User: The target is a bacterial DUF4402 domain-containing protein.

Target sequence: MKRKWAAITAGALLATLVASHGWAQEMVIQNNRGLSFGSFVAGSGGSVAVSPSGQRSAGGDVLLIRSGEGIAAEFTVTGDTQATYTIQLPGDDFVTLTGPGSDMFINAFTSAPSGAGGQLSAGGSQSLTVGGTLNVGIAQGPGDYAGTFSVIVNYN

Starting nanobody, numbered sequentially: QVQLVESGGGLVQPGGSLRLSCAASGFTFSKYVMSWVRQAPGEGFEWVSSINTYGKTQDGDSAKGRFTTSRDDAKNTLYLQMSNLQPEDTGVYYCATELQTVAFGAYHSWGQGTQVTVSS

Here is the predicted structure of the unmutated complex.
């Protein structure tokens, strides 16, 4: 089998909309670190997953390049002390990375905390990490891919 | 220079409909996710909906089943068709976009907004 040394580097920068209610302290989310799927060889296509803990895995025929780590996105959420909040992530087939070849979707977004499970500390903050699954096409063109996605947080 | 101009707001009775428009210029409209955001008096901003470059939409809780977001890339125009409007839909509606700048990030650009008032 001939292995093509065509690295694909995929990452996403964040833009965030914050919704808040009432006269309580406004909830704010700041991105500290973007989501990266690292470098890999597409092969006959498949997927690259990055968990909220930053663990990377490949599906299908994708071959991961060990020197290109995956990185979970990291955010700091701030607001009222000990308040609970919800996390809304992008749906499937919404977020794309663009580059030299065909667009690749990021699906199956995941986070820690997730859903309605956000809880700010006594200091009024919480770290929020986000992962996802990049769909890699058959014969995906080599090069650098990038895009943006949004995370929405609201008080419960 | 990026410009977003919302229009189509007005006074409507409960249960009524409005269609909002957002005319965009100063950037390649077809390459960016577009969003609707609203602000009720004395409230923070609430995300209403977003539409990606393929025309797929993602709706906030307030919009599900009642509002339809669309885009016409040939006209650089974003639309929000609102139906079954209720008094709690009253507010200023803004269109927004995520723009990447040199090296690092996306900015939101916002229009000046269009007022929607739902009352008897």
């Amino acid at each position: 089998m001939k292995r093509k040394w065509a690295a694909i580097t995929a990452g996403a920068l964040l833009a965030t909309l914050v919704a808040s209610h009432g006269w309580a302290q406004e909830m704010v989310i700041q991105n500290n670190r973007g989501l990266s799927f690292g470098s890999f060889v597409a092969g006959s296509g498949g997927s690259v997953a990055v968990s909220p803990s930053g663990q990377r895995s490949a599906g299908g025929d994708v071959l991961l390049i060990r020197s290109g780590e995956g990185i979970a996105a990291e955010f700091t959420v701030t607001g009222d002390t000990q308040a609970t909040y919800t996390i809304q992530l992008p749906g499937d087939d919404f977020v794309t990375l663009t580059g030299p070849g065909s667009d690749m979707f990021i699906n199956a977004f995941t986070s820690a905390p997730s859903g309605a499970g956000g809880q700010l500390s006594a200091g009024g903050s919480q770290s929020l990490t986000v992962g996802g699954t990049l769909n890699v096409g058959i014969a995906q063109g080599p090069g650098d891919y990038a895009g943006t996605f949004s995370v929405i947080v609201n008080y419960n | 220079q990026v410009q977003l101009v919302e229009s189509g707001g007005g006074l409507v009775q409960p249960g009524g409909s409005l269609r909002l428009s957002c005319a965009a210029s100063g950037f390649t409209f077809s390459k960016y996710v577009m969003s609707w955001v609203r602000q009720a008096p004395g409230e923070g901003f609430e995300w209403v909906s977003s539409i990606n470059t393929y025309g797929k939409t993602q709706d906030g809780d307030s919009a599900k089943g009642r509002f339809t977001t669309s885009r016409d890339d040939a006209k650089n125009t974003l639309y929000l068709q609102m139906s079954n409007l209720q008094p709690e839909d009253t507010g200023v509606y803004y269109c927004a976009t995520e723009l990447q700048t040199v090296a690092f990030g996306a900015y939101h650009s916002w229009g000046q907004g269009t007022q929607v008032t739902v009352s008897s």

Expert: All structures and binding outcomes here are computational estimates, and none has been measured.

User: With the starting design as the template, does the K56N/T57R variant retain less affinity for the target?

Expert: Yes, it is predicted to retain less. In CDR2, K56 hydrogen-bonds to the backbone of target D92 and rests against D93. The shorter N56 bonds to the D93 backbone instead. Position 57 only grazes target F94 in either form, while binder S50 gains contact with that ring. Losing lysine's reach and charge beside two aspartates may be the cost, though neither substitution is tested alone.

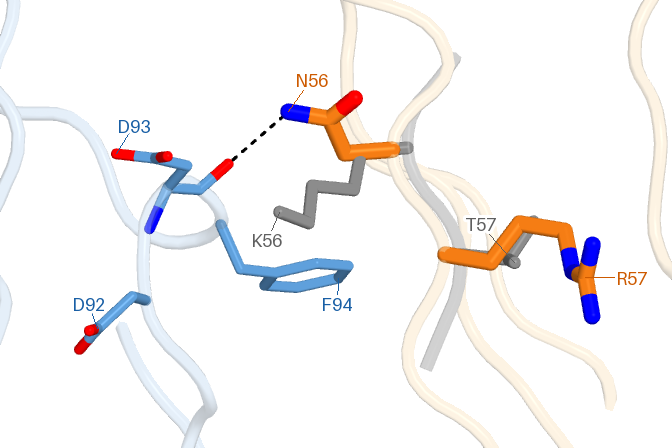
K56N/T57R beside target D92, D93 and F94, with old side chains gray, new ones orange and target residues blue. Dashes in these pictures mark polar contacts in a single prediction; the description keeps to bonds found in a majority of the models.

User: Is the Q58E variant a poorer binder than the template?

Expert: Yes, a far poorer one by prediction. Q58, in CDR2, lies against target P90 and F94 and hydrogen-bonds to the G91 backbone. Glutamate keeps the shape but brings negative charge near an acidic loop. No reliable bound arrangement emerges, so the contacts cannot show whether that is the cause.

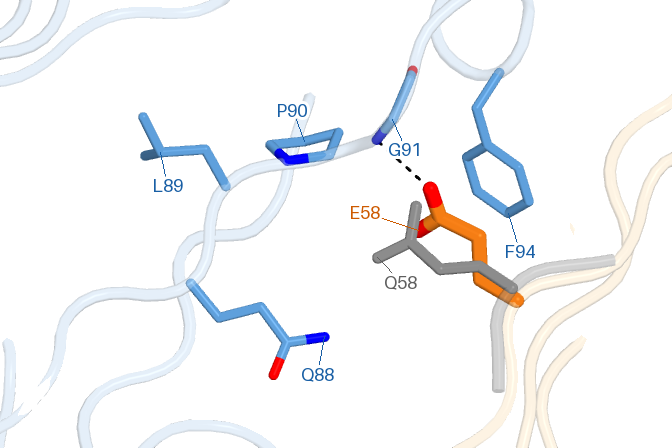
Q58E near target Q88, P90, G91 and F94.

User: Which direction does affinity move with N52F/G105A?

Expert: Sharply downward, as modelled. N52 in CDR2 hydrogen-bonds to the backbones of target D93 and F94 and sits against F94, while G105 in CDR3 just brushes target L13. The variant cannot be placed with confidence. Phenylalanine is bulky and cannot make asparagine's side-chain bonds, which makes it the likelier culprit, but the pair is not separated.

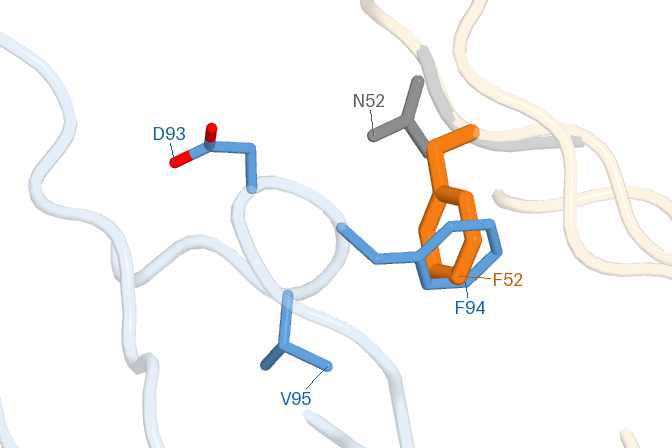
N52F overlaid on the template's pose, with target D93, F94 and V95.

User: Does E98G compromise binding relative to the template?

Expert: Yes, it severely compromises predicted binding. E98 in CDR3 touches target A15 and hydrogen-bonds to the loop residues T148 and S150. With glycine, no dependable complex is found. Removing the side chain altogether probably leaves a gap and loosens the base of CDR3.

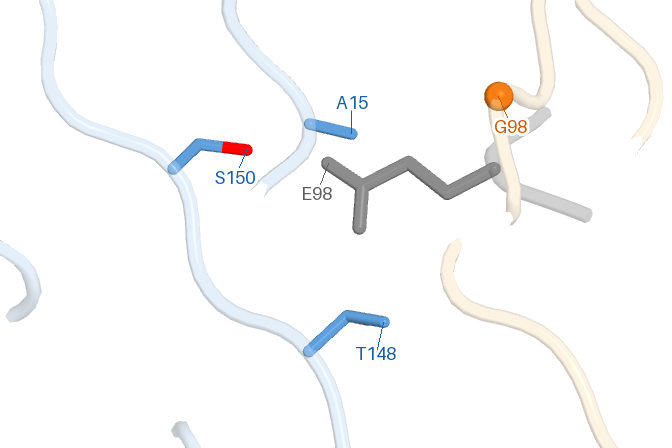
E98G overlaid on the template's pose, with target A15, T148 and S150.

User: Is Y54A/F104L bad news for binding?

Expert: Yes, the prediction is very bad news. Y54 in CDR2 lies across target T96, D103 and F105 and hydrogen-bonds to D103, whereas F104 in CDR3 has no consistent partner. The variant has no trustworthy placement. Alanine offers neither ring nor hydroxyl, a plausible cause, although F104L may contribute.

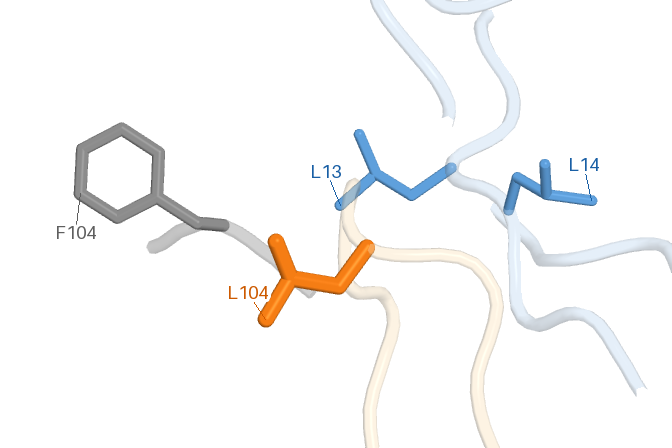
F104L overlaid on the template's pose, with target L13 and L14.

User: Assume Q100E/G105A is introduced. Is binding predicted to drop?

Expert: No, it is predicted to rise, and this variant becomes the template. Both CDR3 positions actually lose contact: Q100 rests on target T148 but E100 only skims it, and A105 gives up glycine's faint touch on target L13. The nanobody shifts, and binder S50 meets target F94. The repositioning may be what helps, since the local contacts do not explain the gain.

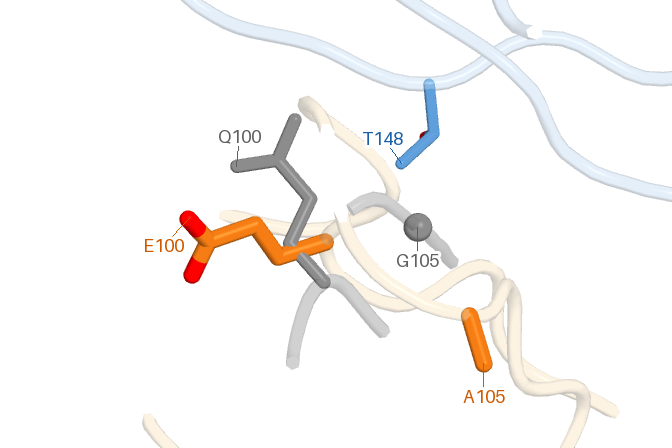
Q100E/G105A near target T148, with the previous binder overlaid on the variant's pose.

User: Does the E98V/H108L variant retain less affinity than this template?

Expert: No, it is expected to hold more, and both CDR3 substitutions carry forward. E98 hydrogen-bonds to target T148 and S150 and touches T148 and F149. V98 instead nestles against target A15 and T148, with a backbone hydrogen bond to T148. Position 108 moves from target L13 to L17 as the binder shifts again, and binder Y54 leaves target T96. Two nonpolar side chains plausibly suit this leucine- and alanine-rich stretch, and the carboxylate at 98 appears dispensable here.

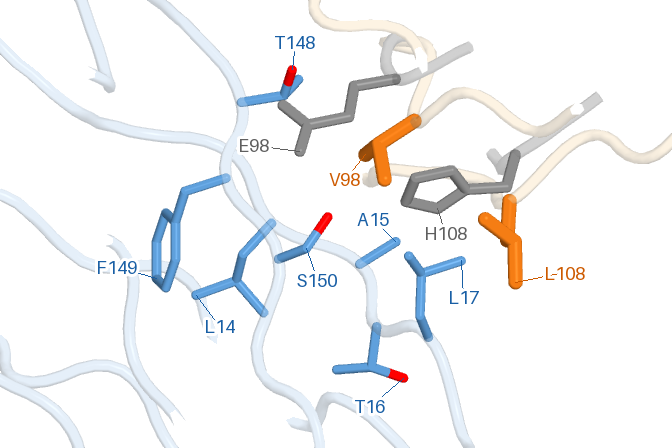
E98V/H108L with target A15, L17, T148, F149 and S150.

User: On this template, is the Q58E variant a poorer binder?

Expert: No, it is modelled as roughly equivalent, and the template stays. Both glutamine and glutamate hydrogen-bond to the backbone of target G91 and lean on F94, and binder Y54 regains target T96. The same substitution is very damaging in the starting design, so its effect seems to depend on the rest of the binder.

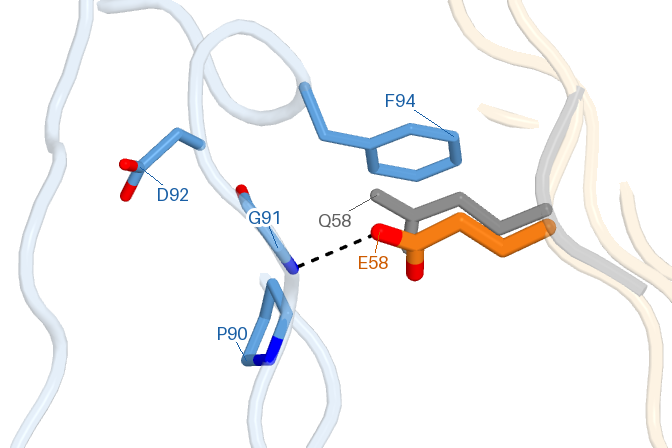
Q58E beside target P90, G91, D92 and F94.

User: Which way does affinity move with Y54N/T101S?

Expert: Downward, in the prediction. Y54 hydrogen-bonds to target D103 and presses on target F105, while N54 loses the bond and scarcely reaches F105. Position 101 in CDR3 makes no lasting contact either way. Asparagine is polar, but probably too short to stand in for tyrosine.

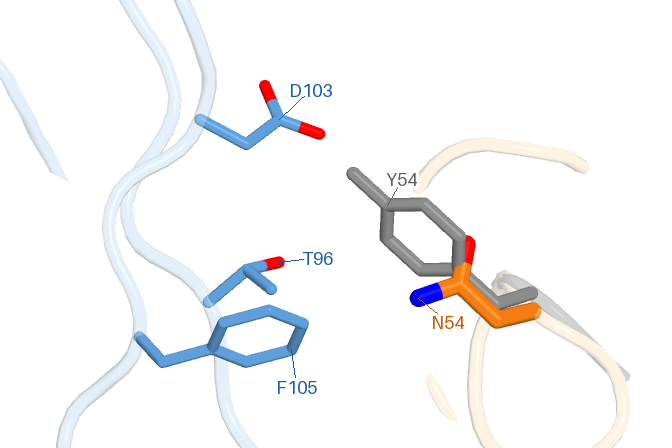
Y54N facing target T96, D103 and F105.

User: Does Q58E/A106G compromise binding?

Expert: No, it is a predicted improvement and becomes the template. E58 keeps glutamine's contacts with target G91 and F94. In CDR3, A106 sits against target L13 and L14, whereas G106 makes a backbone hydrogen bond to target N31. Binder F45 also picks up target E26, and binder K56 reaches target F94. Because Q58E alone is about neutral on the same template, A106G likely drives the gain, perhaps by letting the loop bend differently.

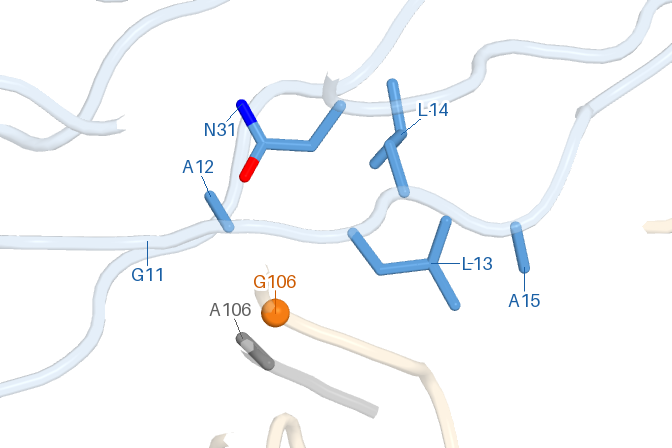
A106G among target G11, A12, L13, L14, A15 and N31.

User: Is Y107V bad news for binding?

Expert: No, the computed result is neither good nor bad, and the substitution is not kept. Y107 in CDR3 grazes target L13, and V107 grazes L14. Neither engages much, which may be why losing the ring matters so little.

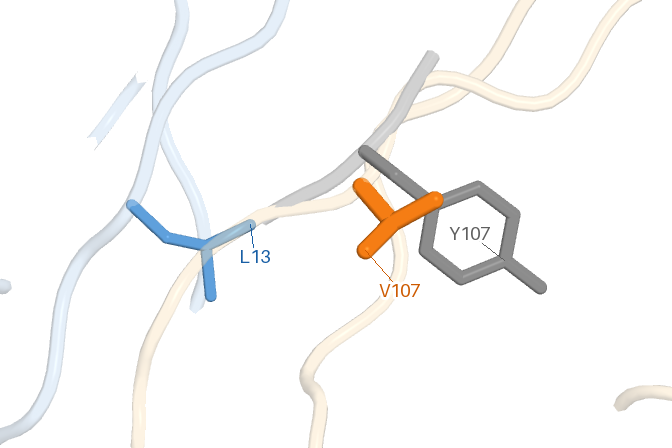
Y107V near target L13.

User: Suppose E58T/L108N is introduced. Is binding predicted to drop?

Expert: Yes, it is predicted to drop steeply. T58 still touches target F94 but lacks the bond to the G91 backbone. L108 rests on target A15, while N108 finds no stable partner. The binder shifts, separating its F45 from target E26 and its V98 from target T148. Threonine may be too short and asparagine too polar, and either could dominate.

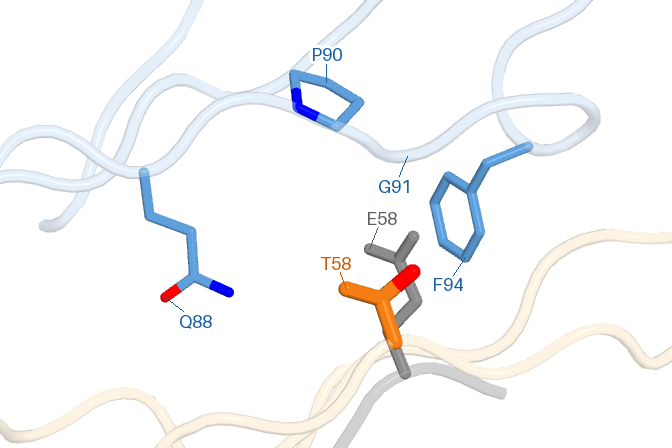
E58T with target Q88, P90, G91 and F94.

User: Does the Y54R variant retain less affinity than the template?

Expert: Yes, far less by prediction. Here Y54 contacts target T96 and hydrogen-bonds to D103. R54 lies against target F105 instead, and binder V98 loses its backbone bond to target T148. Arginine might look like a natural partner for aspartate, but no salt bridge appears. The site seems to prefer tyrosine's rigid ring and hydroxyl to a flexible positive charge.

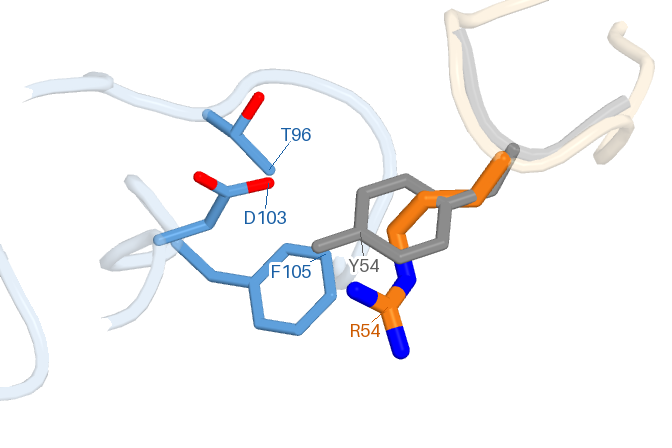
Y54R beside target T96, D103 and F105.

User: Is the N52D/E100L variant a poorer binder?

Expert: Yes, it is computed to be much poorer. N52 touches target F94 and bonds to its backbone, and E100 now rests on target T148. The variant yields no convincing complex. Aspartate lacks asparagine's hydrogen-bond donor and adds charge near target D93, which could explain the loss, though E100L cannot be cleared.

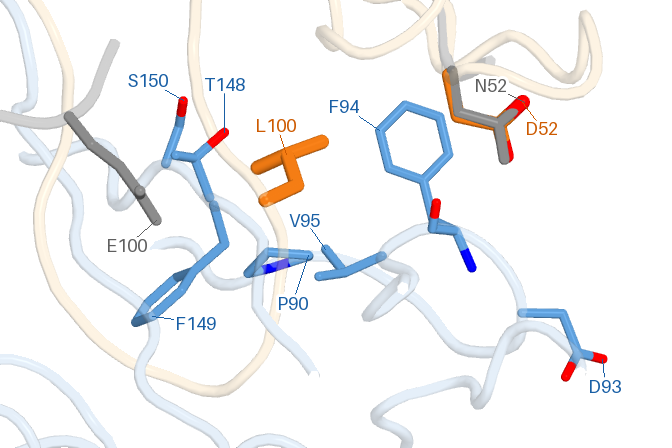
N52D/E100L overlaid on the template's pose, with target D93, F94, T148 and S150.

User: In which direction does V33I move affinity?

Expert: Upward, as predicted, so it joins the template. V33 in CDR1 contacts target F94, and I33 keeps that contact while extending to V95. One extra carbon probably fills this hydrophobic patch more fully. Farther away, binder F104 gains contact with target G34 and S36.

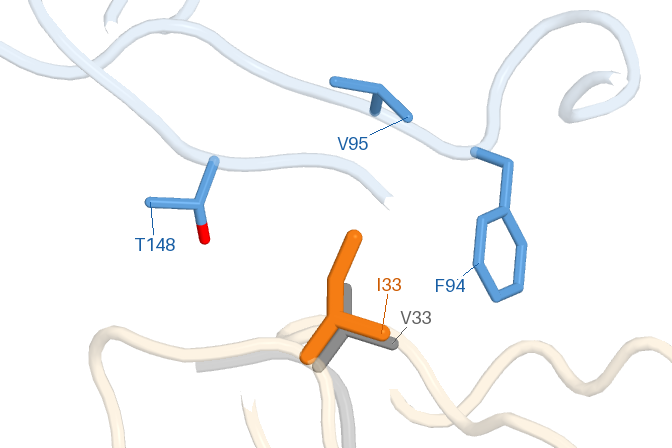
V33I with target F94, V95 and T148.

User: Does Y32F/S35K compromise binding relative to the template?

Expert: Yes, modelled binding suffers greatly. In CDR1, Y32 leans on target T148, a contact F32 does not hold. S35 hardly reaches target L14, whereas K35 touches L17 and hydrogen-bonds to S150. Meanwhile binder V98 loses its backbone bond to target T148, binder E100 leaves that residue, and binder F104 stops resting on target G34. The long lysine may win its contacts by displacing CDR3, although the missing hydroxyl at 32 could also matter.

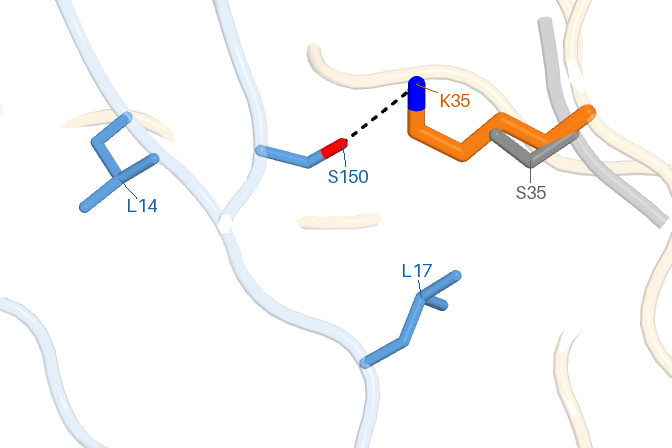
S35K near target L14, L17 and S150.

User: Is G106D bad news for binding?

Expert: Yes, it is expected to be bad news. G106 makes backbone hydrogen bonds with target A10 and N31, while D106 merely brushes L13. Binder F104 loses its backbone bond and packing with target G34, and binder E100 parts from target T148. A side chain here probably prevents the close approach that glycine allows.

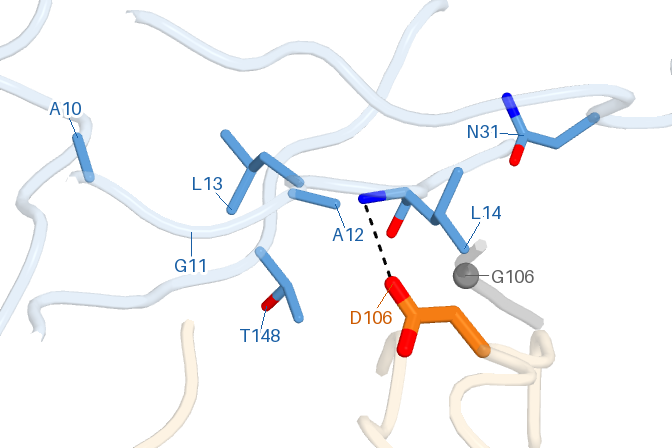
G106D among target A10, L13, N31 and T148.

User: Which design is best overall?

Expert: It carries V33I/Q58E/E98V/Q100E/G105A/A106G/H108L. It is predicted to bind far better than the start, with a confidently modelled interface.

Final sequence: QVQLVESGGGLVQPGGSLRLSCAASGFTFSKYIMSWVRQAPGEGFEWVSSINTYGKTEDGDSAKGRFTTSRDDAKNTLYLQMSNLQPEDTGVYYCATVLETVAFAGYLSWGQGTQVTVSS

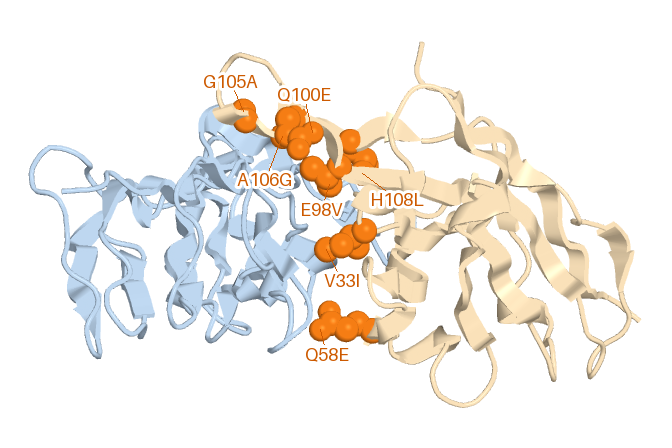
The final complex, with the target pale blue, the binder pale orange and side chains that differ from the start as orange spheres.

User: What does this target want from a binder?

Expert: The predictions favor surrounding target F94 with binder I33, S50, N52, K56 and E58. Isoleucine at 33 supplies hydrophobic reach, while asparagine at 52, lysine at 56 and a long polar residue at 58 hydrogen-bond to the target loop's backbone. Glutamate at 58 is tolerated only in the later templates. Nearby, position 54 favors tyrosine against target D103.

On the CDR3 side, they favor valine at 98, which joins binder Y32 and E100 at target T148, and leucine at 108 against the target's hydrophobic stretch. Glycine at 106 allows backbone bonds to target A10 and N31, and binder F104 covers target G34 to S36. Position 107 accepts tyrosine or valine. The framework contributes too, with G44 and F45 bonding to the target backbone around T16 and L17, and W47 resting on target Q88 and I152, though no trial varies these.

The predictions argue against glycine at 98, aspartate at 106 and replacing Y54. With less certainty, because those trials pair substitutions, they also discourage replacing N52, shortening 56 or 58, and placing lysine at 35 or asparagine at 108.